The binder covered a mostly helical face of the UPF0178 protein DIT01_02640, a bacterial protein. Methionine and leucine side chains ran along the middle of this surface, with polar and charged residues around them, a short strand at one end and a loop at the other. The starting design, a 67-residue minibinder, laid its second and third helices against it.

Target sequence: MRIYVDADAVPRDIKDLLFRAATRTKVPVTFIANQYMQLPESELFDMIQVAAGPDVADEKIVDLVNAGDLVITADIPLAAAIVDKGAQGLSPRGDLFTERNIGQRLAMRDLMTDLRNNDGIETGGPPPLNQKDCHAFANELDRFLARRLKQKRPTP

Starting binder sequence: QESEILEEFKSLLEDADKALEEGDEEALFAYLMLFRDFYKLGKGDPEIRRALRRFLRKFERFLRRNQ

Computed backbone of the complex, before any changes:
């Protein structure tokens, strides 16, 4: 099992939570980034540098993921693509994207977008993450890792 | 016509709230798809938009609890 994340799409607090959880559980994390980023000194963390572009990192993540992997993302179309490959998504706000719920989450996102557009308010983007979001993310990440590691036996 | 659309929508929301209480995920997805279609018919009505937003927030909490 491996975790993938577009490093340019998540805030520092989420990266710090990933570093701690991955170190605690010995789960490797691959960061996809268009610029070099400094990682903690550990064999668990690596980076793949990609060209700049709106979908370049997403396409790389979809290419790399395997069944049972986790992708850190708030982008529901990306979550749907990796769920088709047997992976799961987890948003920085603690929403888990699975085969069971991805259709519902896509439909809800589309309808919520329509509601906001009809209110005549242009969104300036999602609100900043708060401590409640970070706690929800950490809790769901820990639950996911605990479930996956119970199903997997380490081999020498 | 607006009155008929609003009354039907309110009735469907009551049924959907029951499905939330029962945890009936298949029914909830079916209601979500129906509300998408129904919203297109009544999208100018603020009461419909407000009620639908409340339902979607409940549904999001349900999904989060069951993930």
């Amino acid at each position: 099992m491996r975790i993938y994340v577009d490093a340019d799409a998540v805030p520092r607090d989420i990266k710090d939570l990933l570093f701690r959880a991955a170190t605690r559980t010995k789960v490797p994390v691959t960061f996809i980034a268009n610029q070099y980023m400094q990682l903690p000194e550990s064999e668990l963390f690596d980076m793949i540098q990609v060209a700049a572009g709106p979908d370049v990192a997403d396409e790389k993540i979809v290419d790399l993921v395997n069944a049972g992997d986790l992708v850190i993302t708030a982008d529901i179309p990306l979550a749907a693509a990796i769920v088709d490959k047997g992976a799961q998504g987890l948003s920085p706000r603690g929403d888990l994207f699975t085969e069971r719920n991805i259709g519902q989450r896509l439909a809800m996102r589309d309808l919520m977008t329509d509601l906001r557009n009809n209110d005549g308010i242009e969104t300036g983007g999602p609100p900043p993450l708060n401590q409640k979001d970070c706690h929800a993310f950490a809790n769901e990440l820990d639950r996911f890792l605990a479930r996956r590691l119970k199903q997997k036996r380490p081999t020498p | 016509q607006e009155s008929e659309i609003l009354e039907e929508f309110k009735s469907l929301l009551e049924d959907a709230d029951k499905a939330l209480e029962e945890g009936d995920e298949e029914a909830l997805f079916a209601y979500l798809m129906l509300f998408r279609d129904f919203y297109k018919l009544g999208k100018g009505d603020p009461e419909i938009r407000r009620a639908l937003r409340r339902f979607l927030r409940k549904f999001e909490r349900f999904l989060r609890r069951n993930q």

All structures and outcomes here were computed, and none was measured experimentally. Each step changed the best design so far, called the reference, and was compared with it.

## Step 1: E25D, K43R, Q67L

Together, these changes sharply lowered predicted affinity. The variant had no reliable pose, so only the original contacts offered clues. Binder Glu25 had formed a salt bridge with target Arg100, and Lys43 had grazed Asn118. The binder's last residue, Gln67, had hydrogen-bonded to the target's Gly94 and Leu96 backbone and to Arg105 and Glu140. A leucine side chain cannot hydrogen-bond, making Q67L a plausible cause.

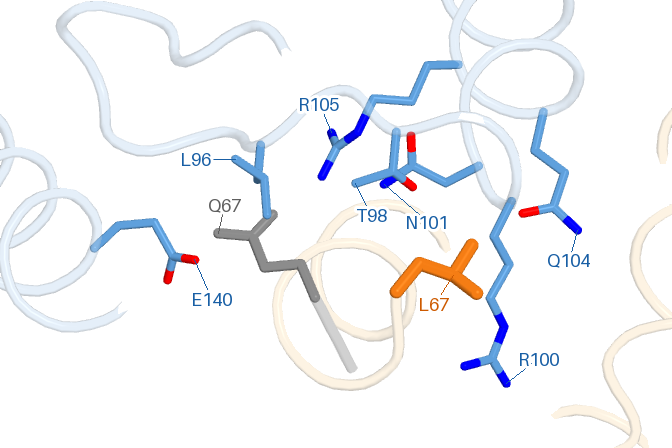
Q67L laid onto the earlier pose near target Leu96, Arg105 and Glu140, with the old side chain gray, the new one orange and target residues blue. Throughout, dashed lines are the polar contacts of just the one model drawn; the text counts only contacts that most of the models share.

## Step 2: M33Y, R36H, Q67R

Predicted binding strength for this variant was far below the reference. No dependable placement emerged. In helix 2, Met33 and Arg36 had only brushed target Ala107 and Leu111. Gln67 had more to lose, and an arginine there might have been too long for its site or repelled by target Arg105.

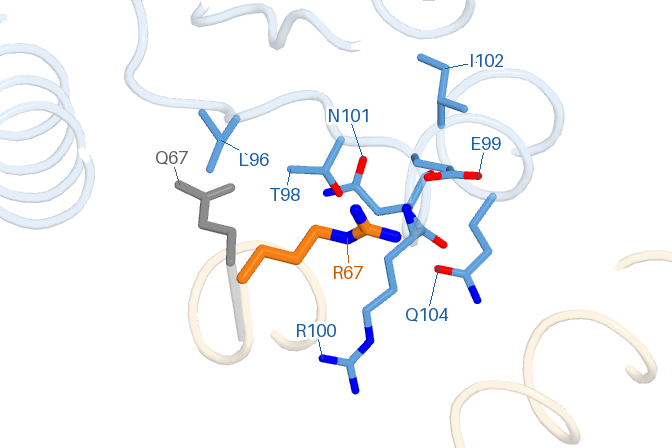
Q67R laid onto the earlier pose near target Leu96, Arg100 and Asn101.

## Step 3: F29Q, R49F, Q67I

This variant's modelled engagement with the target faded greatly. Its position on the target was uncertain. The changes removed the ring of Phe29 from beside target Gly103 and Gln104, the charge that paired Arg49 with target Asp119, and the hydrogen-bonding amide of Gln67. Any of these could have contributed.

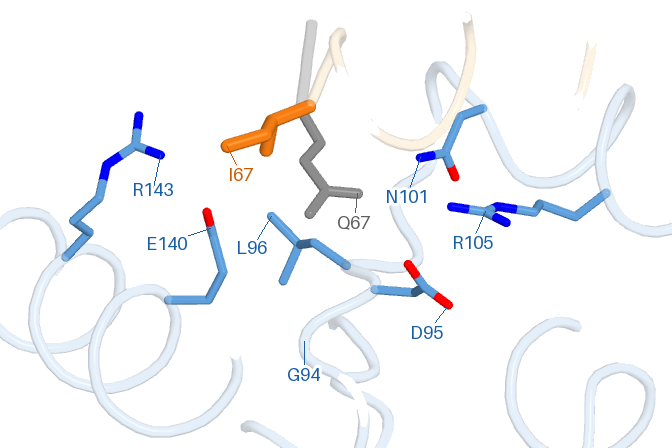
Q67I with target Gly94, Asp95, Leu96, Arg105 and Glu140.

## Step 4: M33I, L52D

In silico, affinity declined steeply relative to the reference. The variant could not be placed with confidence. Met33 had been marginal, whereas Leu52 in helix 3 had rested against target Leu111 and Leu115. Aspartate there would have to shed water without gaining a charged partner, the likelier source of trouble.

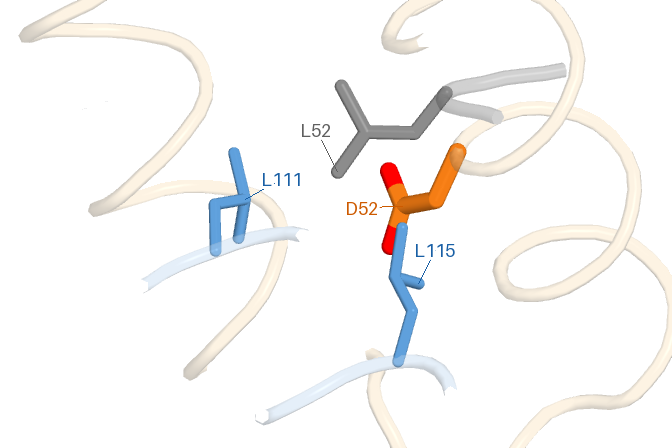
L52D laid onto the earlier pose beside target Leu111 and Leu115.

## Step 5: F29Y, Y39E, R50K

Computationally, the binder carrying these changes bound more favorably than the reference. In helix 2, Tyr29 kept phenylalanine's contacts with target Gly103 and Gln104 and also reached Ala107. Glu39 preserved tyrosine's contacts with target Leu111, Asp114 and Leu115 and its hydrogen bond to Asn118. Neither residue at position 50 made steady contact.

The unchanged binder Arg36 gained a salt bridge with target Asp114. That bridge or the wider reach of Tyr29 may have helped, though neither was isolated. All three changes were carried forward.

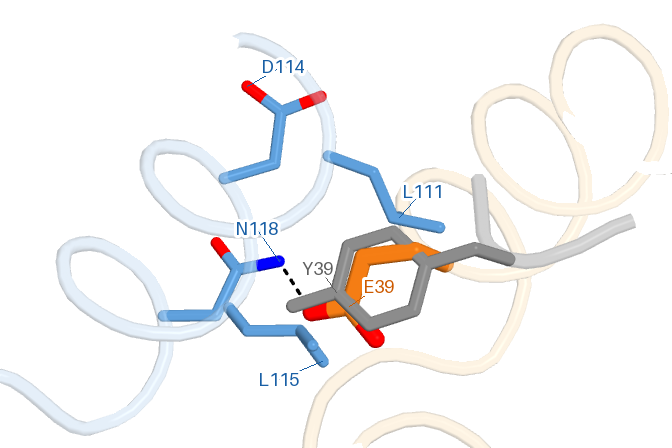
Y39E with target Leu111, Asp114, Leu115 and Asn118.

## Step 6: R49L, R53V, F59P, R64K

Once these changes were in the sequence, expected affinity was much lower. No credible pose was found. Binder Arg49 and Arg53 had both paired with target Asp119, Phe59 had covered Gln104 and Met108, and Arg64 had bound Asp95 and the Arg93 backbone. All four lay in helix 3, which proline could have kinked, since it lacks a backbone amide hydrogen. Valine also favors helices only weakly.

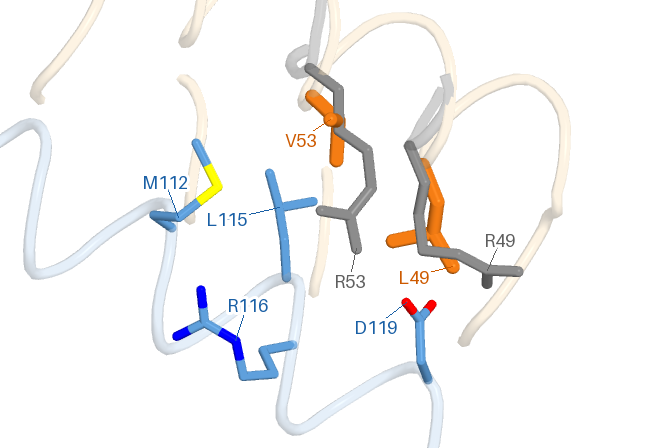
R49L and R53V laid onto the earlier pose near target Met112, Leu115 and Asp119.

## Step 7: E25D, R36Y, R53M

This combination lowered predicted affinity. Binder Asp25 kept the salt bridge to target Arg100 and added a backbone hydrogen bond with Gln104, but lost glutamate's packing against Arg100. Tyr36 still touched target Leu111 but offered only a hydrogen bond to Asp114, where arginine had formed salt bridges with Asp110 and Asp114. Met53 stayed on target Leu115 and exchanged the Asp119 bridge for contact with Met112. The lost charge pairs may have outweighed the gains.

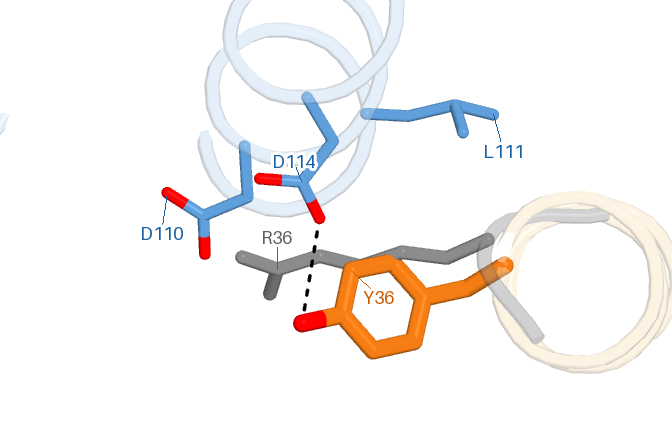
R36Y with target Asp110, Leu111 and Asp114.

## Step 8: F59S, L63E

Binding strength for this variant was modelled as far lower than for the reference. Its placement was unresolved. Binder Phe59 and Leu63, a helical turn apart, had both covered target Gln104 and Met108, and Leu63 had also touched Arg105. Making both polar probably left too little nonpolar surface to shelter the methionine.

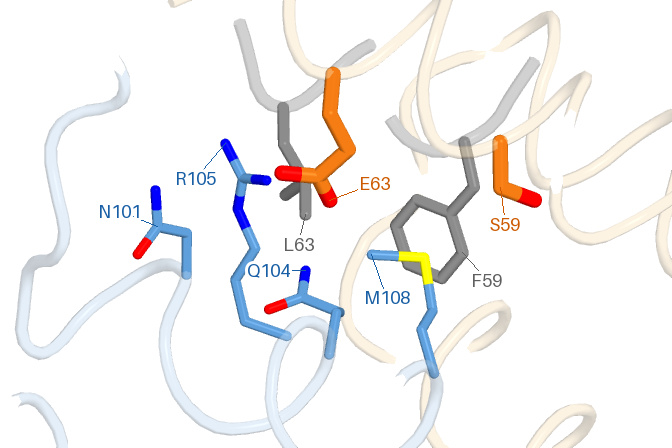
L63E and F59S with target Gln104, Arg105 and Met108.

## Step 9: R36K, D37A, E39F, R49L

This variant's predicted engagement with the target fell away sharply. No trustworthy pose remained. Binder Asp37 had made no steady contact, but Arg36 had paired with target Asp110 and Asp114, Glu39 had hydrogen-bonded to Asn118, and Arg49 had paired with Asp119. Several polar links were thus disturbed at once, and the loss could not be assigned among them.

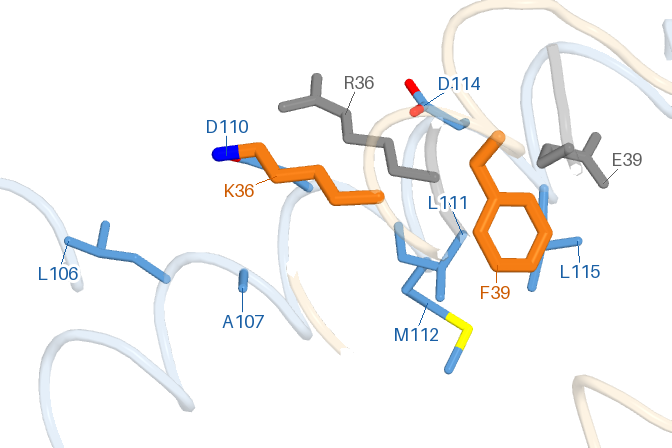
E39F and R36K laid onto the earlier pose near target Asp110, Leu111, Asp114 and Leu115.

## Step 10: R49L, R53L, F59S, R64K

In silico, affinity improved over the reference. Both binder arginines facing target Asp119 lost their salt bridges, but Leu49 now reached Ile121 and Leu53 reached Met112 and Thr123, while both still touched Leu115. Broader nonpolar contact plausibly repaid the lost charges. Lys64 kept arginine's links to target Arg93 and Asp95, and Ser59 merely skimmed Met108.

Elsewhere, binder Leu28 met target Gln104, while Glu39 lost its Leu115 contact and Asn118 hydrogen bond and lay near the like-charged Asp119. All four changes were kept.

This variant differed from that of step 6 only at positions 53 and 59, implicating valine or proline there. Its tolerance of Ser59 likewise cast suspicion on L63E in step 8.

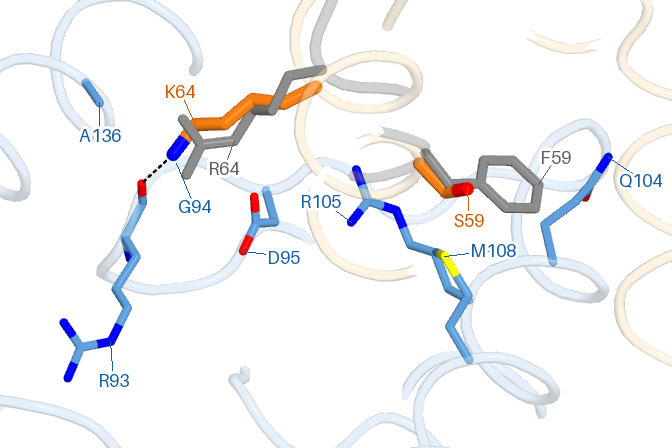
R64K and F59S with target Arg93, Asp95, Gln104 and Met108.

## Step 11: E39F, G42I

The binder carrying this pair was computed to bind more favorably than the reference. Glu39 had sat close to target Asp114 and Asp119, both also negative. Phe39 removed that likely repulsion and lay against Asp114 and Leu115. Position 42 made no steady contact before or after, although isoleucine could have acted through the binder's own structure.

Binder Lys43 gained a backbone hydrogen bond with target Asn118, Leu49 shifted from Asp119 to Asn118, and Leu32 left Ala107. Both changes were carried forward. E39F had also appeared in step 9, so its effect evidently depended on, or had been masked by, the other residues present.

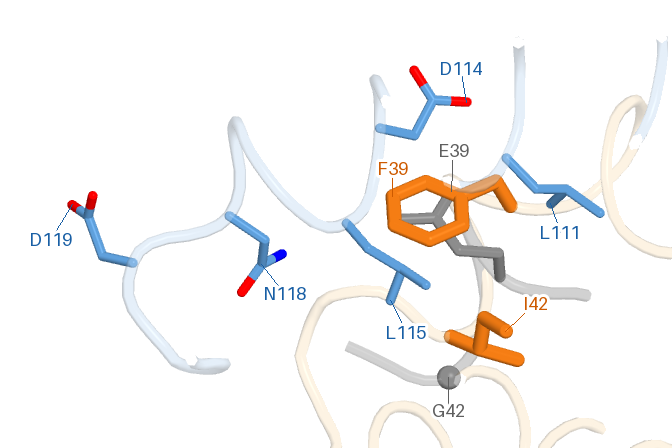
E39F and G42I with target Asp114, Leu115, Asn118 and Asp119.

## Step 12: E60F, Q67H

With these changes in the sequence, expected affinity was far lower. The model gave no convincing pose. Binder Glu60 had touched target Met108, which might have suited phenylalanine, but the rigid ring of His67 probably could not reproduce glutamine's hydrogen bonds. Leucine, arginine, isoleucine and histidine at position 67 had now all accompanied large losses, though always alongside other changes.

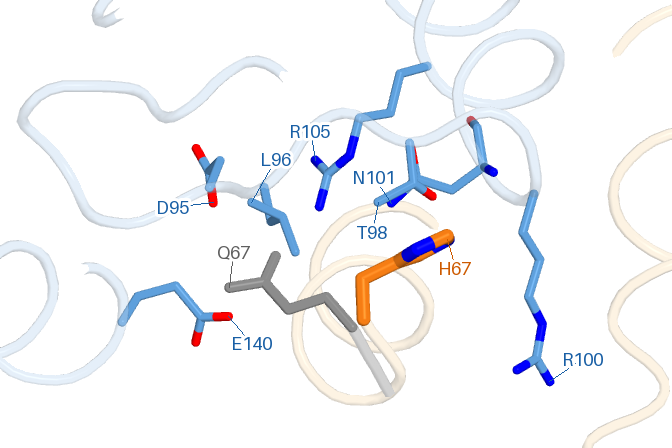
Q67H laid onto the earlier pose near target Asp95, Leu96, Arg105 and Glu140.

## Step 13: L63W, K64E

This pair greatly lowered predicted affinity. Binder Trp63 touched only target Gln104, giving up leucine's contacts with Arg105 and Met108, perhaps because it was too bulky. Glu64 lost both the Asp95 salt bridge and the Arg93 backbone hydrogen bond, as would be expected of a charge reversal. Binder Glu25, Leu28 and Gln67 also lost contacts, suggesting that this whole end had loosened.

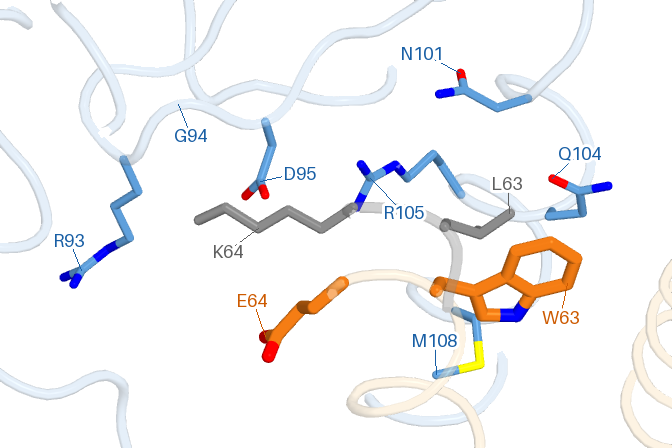
L63W and K64E with target Arg93, Asp95, Gln104, Arg105 and Met108.

## Step 14: Y29F, F35M, D45N, S59N

Predicted binding strength for this variant was lower than for the reference. The changed residues offered little explanation: position 29 still touched target Gly103 and Gln104, position 35 Leu111, and position 59 Met108, while position 45 stayed out of contact. Binder Phe39 gained target Leu111, but Leu28, Lys43 and Leu63 lost links to Gln104, Asn118 and Met108, respectively, hinting at a shift in seating.

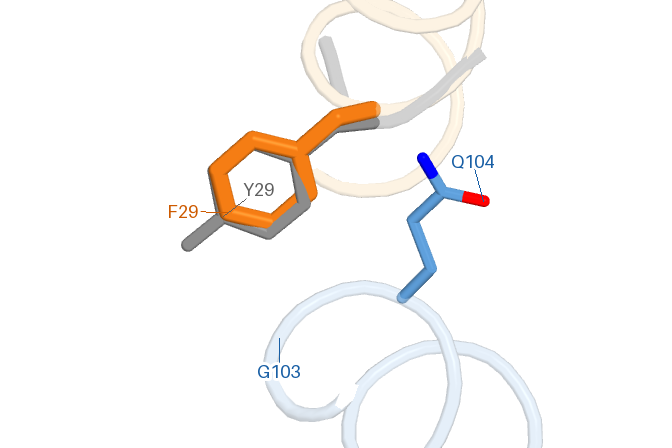
Y29F beside target Gly103 and Gln104.

## Step 15: F39R, K50I, L56M

This variant's modelled engagement with the target weakened greatly. Binder Arg39 gained a salt bridge with target Asp114 and touched Leu111, but left Leu115. Ile50 lost lysine's contact with Ile121, and Met56 kept Leu111 and Met112 but not Met108. Although binder Leu52 gained target Leu111, Phe35 lost it, and Lys43 and Leu49 parted from Asn118. The new charge pair apparently could not offset the disturbed packing.

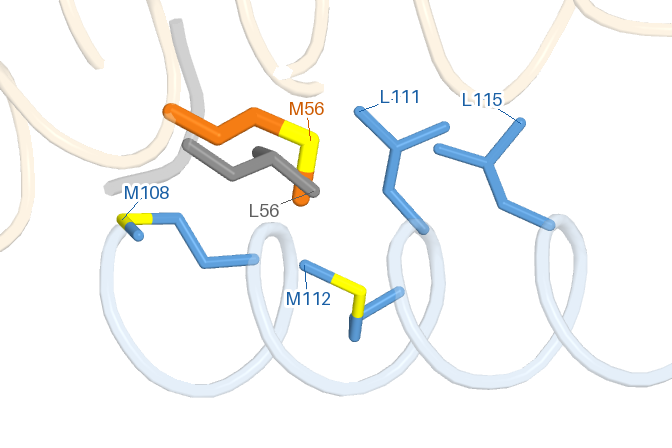
L56M with target Met108, Leu111, Met112 and Leu115.

## Step 16: F35Y, L52A

In silico, affinity dropped far below the reference. Binder Tyr35 still touched target Leu111 and Ala52 still touched Leu115, so their contacts alone did not explain it. Alanine may have left a cavity, or the tyrosine hydroxyl may have sat poorly in nonpolar surroundings. Binder Leu32 regained target Ala107, but the backbone hydrogen bonds linking Lys43 to target Asn118 and Arg57 to target Thr123 disappeared.

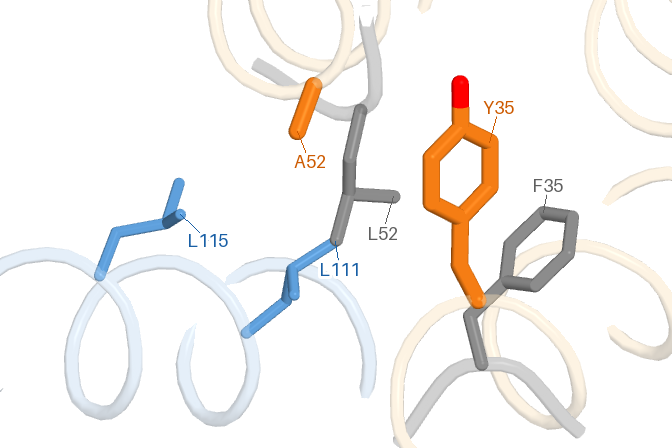
L52A and F35Y with target Leu111 and Leu115.

## Step 17: E25R, Y29A, L32Y

Computationally, this binder bound much less favorably than the reference. It had no well-defined pose. Arg25 put a positive charge where glutamate had paired with target Arg100, Ala29 removed the ring from beside Gly103 and Gln104, and Tyr32 added bulk where leucine had fitted against Gln104 and Met108. Repulsion, lost packing and crowding were all plausible.

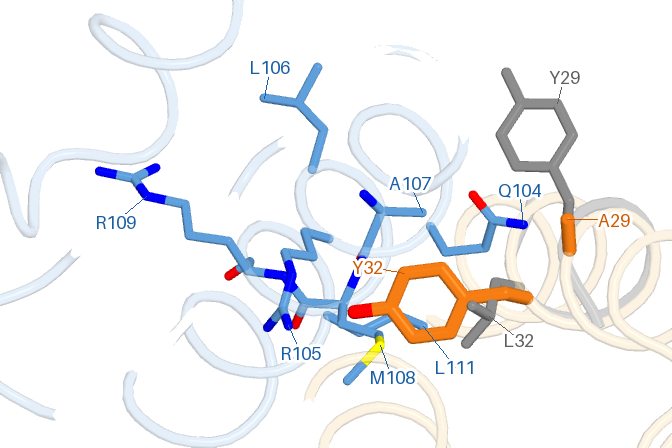
L32Y and Y29A laid onto the earlier pose near target Gln104, Ala107 and Met108.

## Step 18: E25T, L32F, M33S

Once these changes were made, expected affinity was much lower. Binder Thr25 kept the backbone hydrogen bond with target Gln104 but lost the Arg100 salt bridge. Phe32 added Ala107 to leucine's contacts, while Ser33 lost methionine's faint touch there. Binder Tyr29, Leu53 and Lys64 gained contacts, but Leu28, Leu49 and Leu56 lost target Gln104, Asn118 and Met108, respectively. The missing bridge, or displacement by the larger ring, may have been responsible.

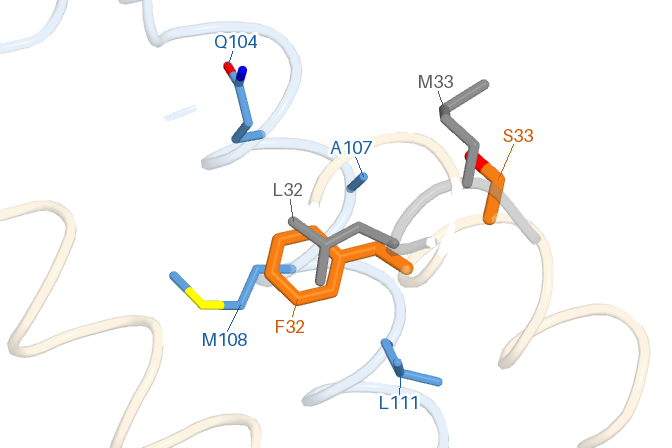
L32F and M33S with target Gln104, Ala107, Met108 and Leu111.

## The final design

The best design came from step 11. Relative to the start it carried F29Y, Y39F, G42I, R49L, R50K, R53L, F59S and R64K, and it was predicted to bind far better, with a confidently modelled interface.

Final binder sequence: QESEILEEFKSLLEDADKALEEGDEEALYAYLMLFRDFFKLIKGDPEILKALLRFLRKSERFLKRNQ

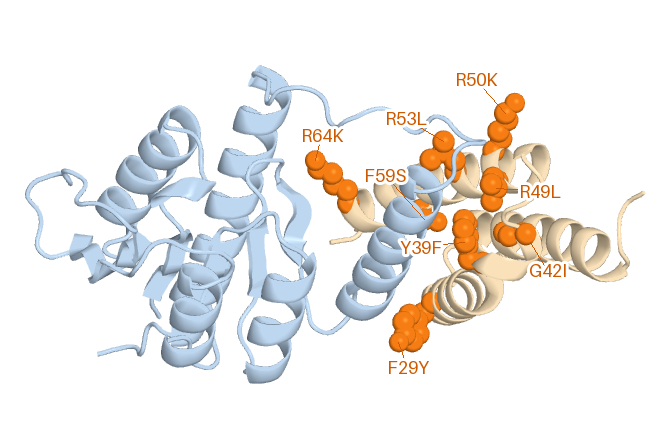
The final complex, with the target pale blue, the binder pale orange and side chains that differ from the start as orange spheres.

## What the target wants

Because changes came in groups, preferences at single positions remained inferences. The predictions favored a nonpolar center over target Met108, Leu111, Met112 and Leu115, extending to Ile121. Binder leucines at 32, 49, 52, 53, 56 and 63 and phenylalanines at 35 and 39 supplied it, with Tyr29 against target Gly103 and Gln104. Position 59 tolerated a small serine, and salt bridges to target Asp119 proved dispensable.

Around that center, the predictions favored matched polar partners: binder Glu25 for target Arg100, Arg36 for Asp110, lysine or arginine at 64 for Asp95, and Gln67 for the Gly94 and Leu96 backbone, Arg105 and Glu140.

They disfavored designs that replaced Gln67, removed or reversed the charges at 25 or 64, put acids at 52 or 63, shrank Leu52, forced large rings into 32 or 63, or placed proline in helix 3. Phenylalanine was also preferred to glutamate at 39 once the leucines at 49 and 53 were in place.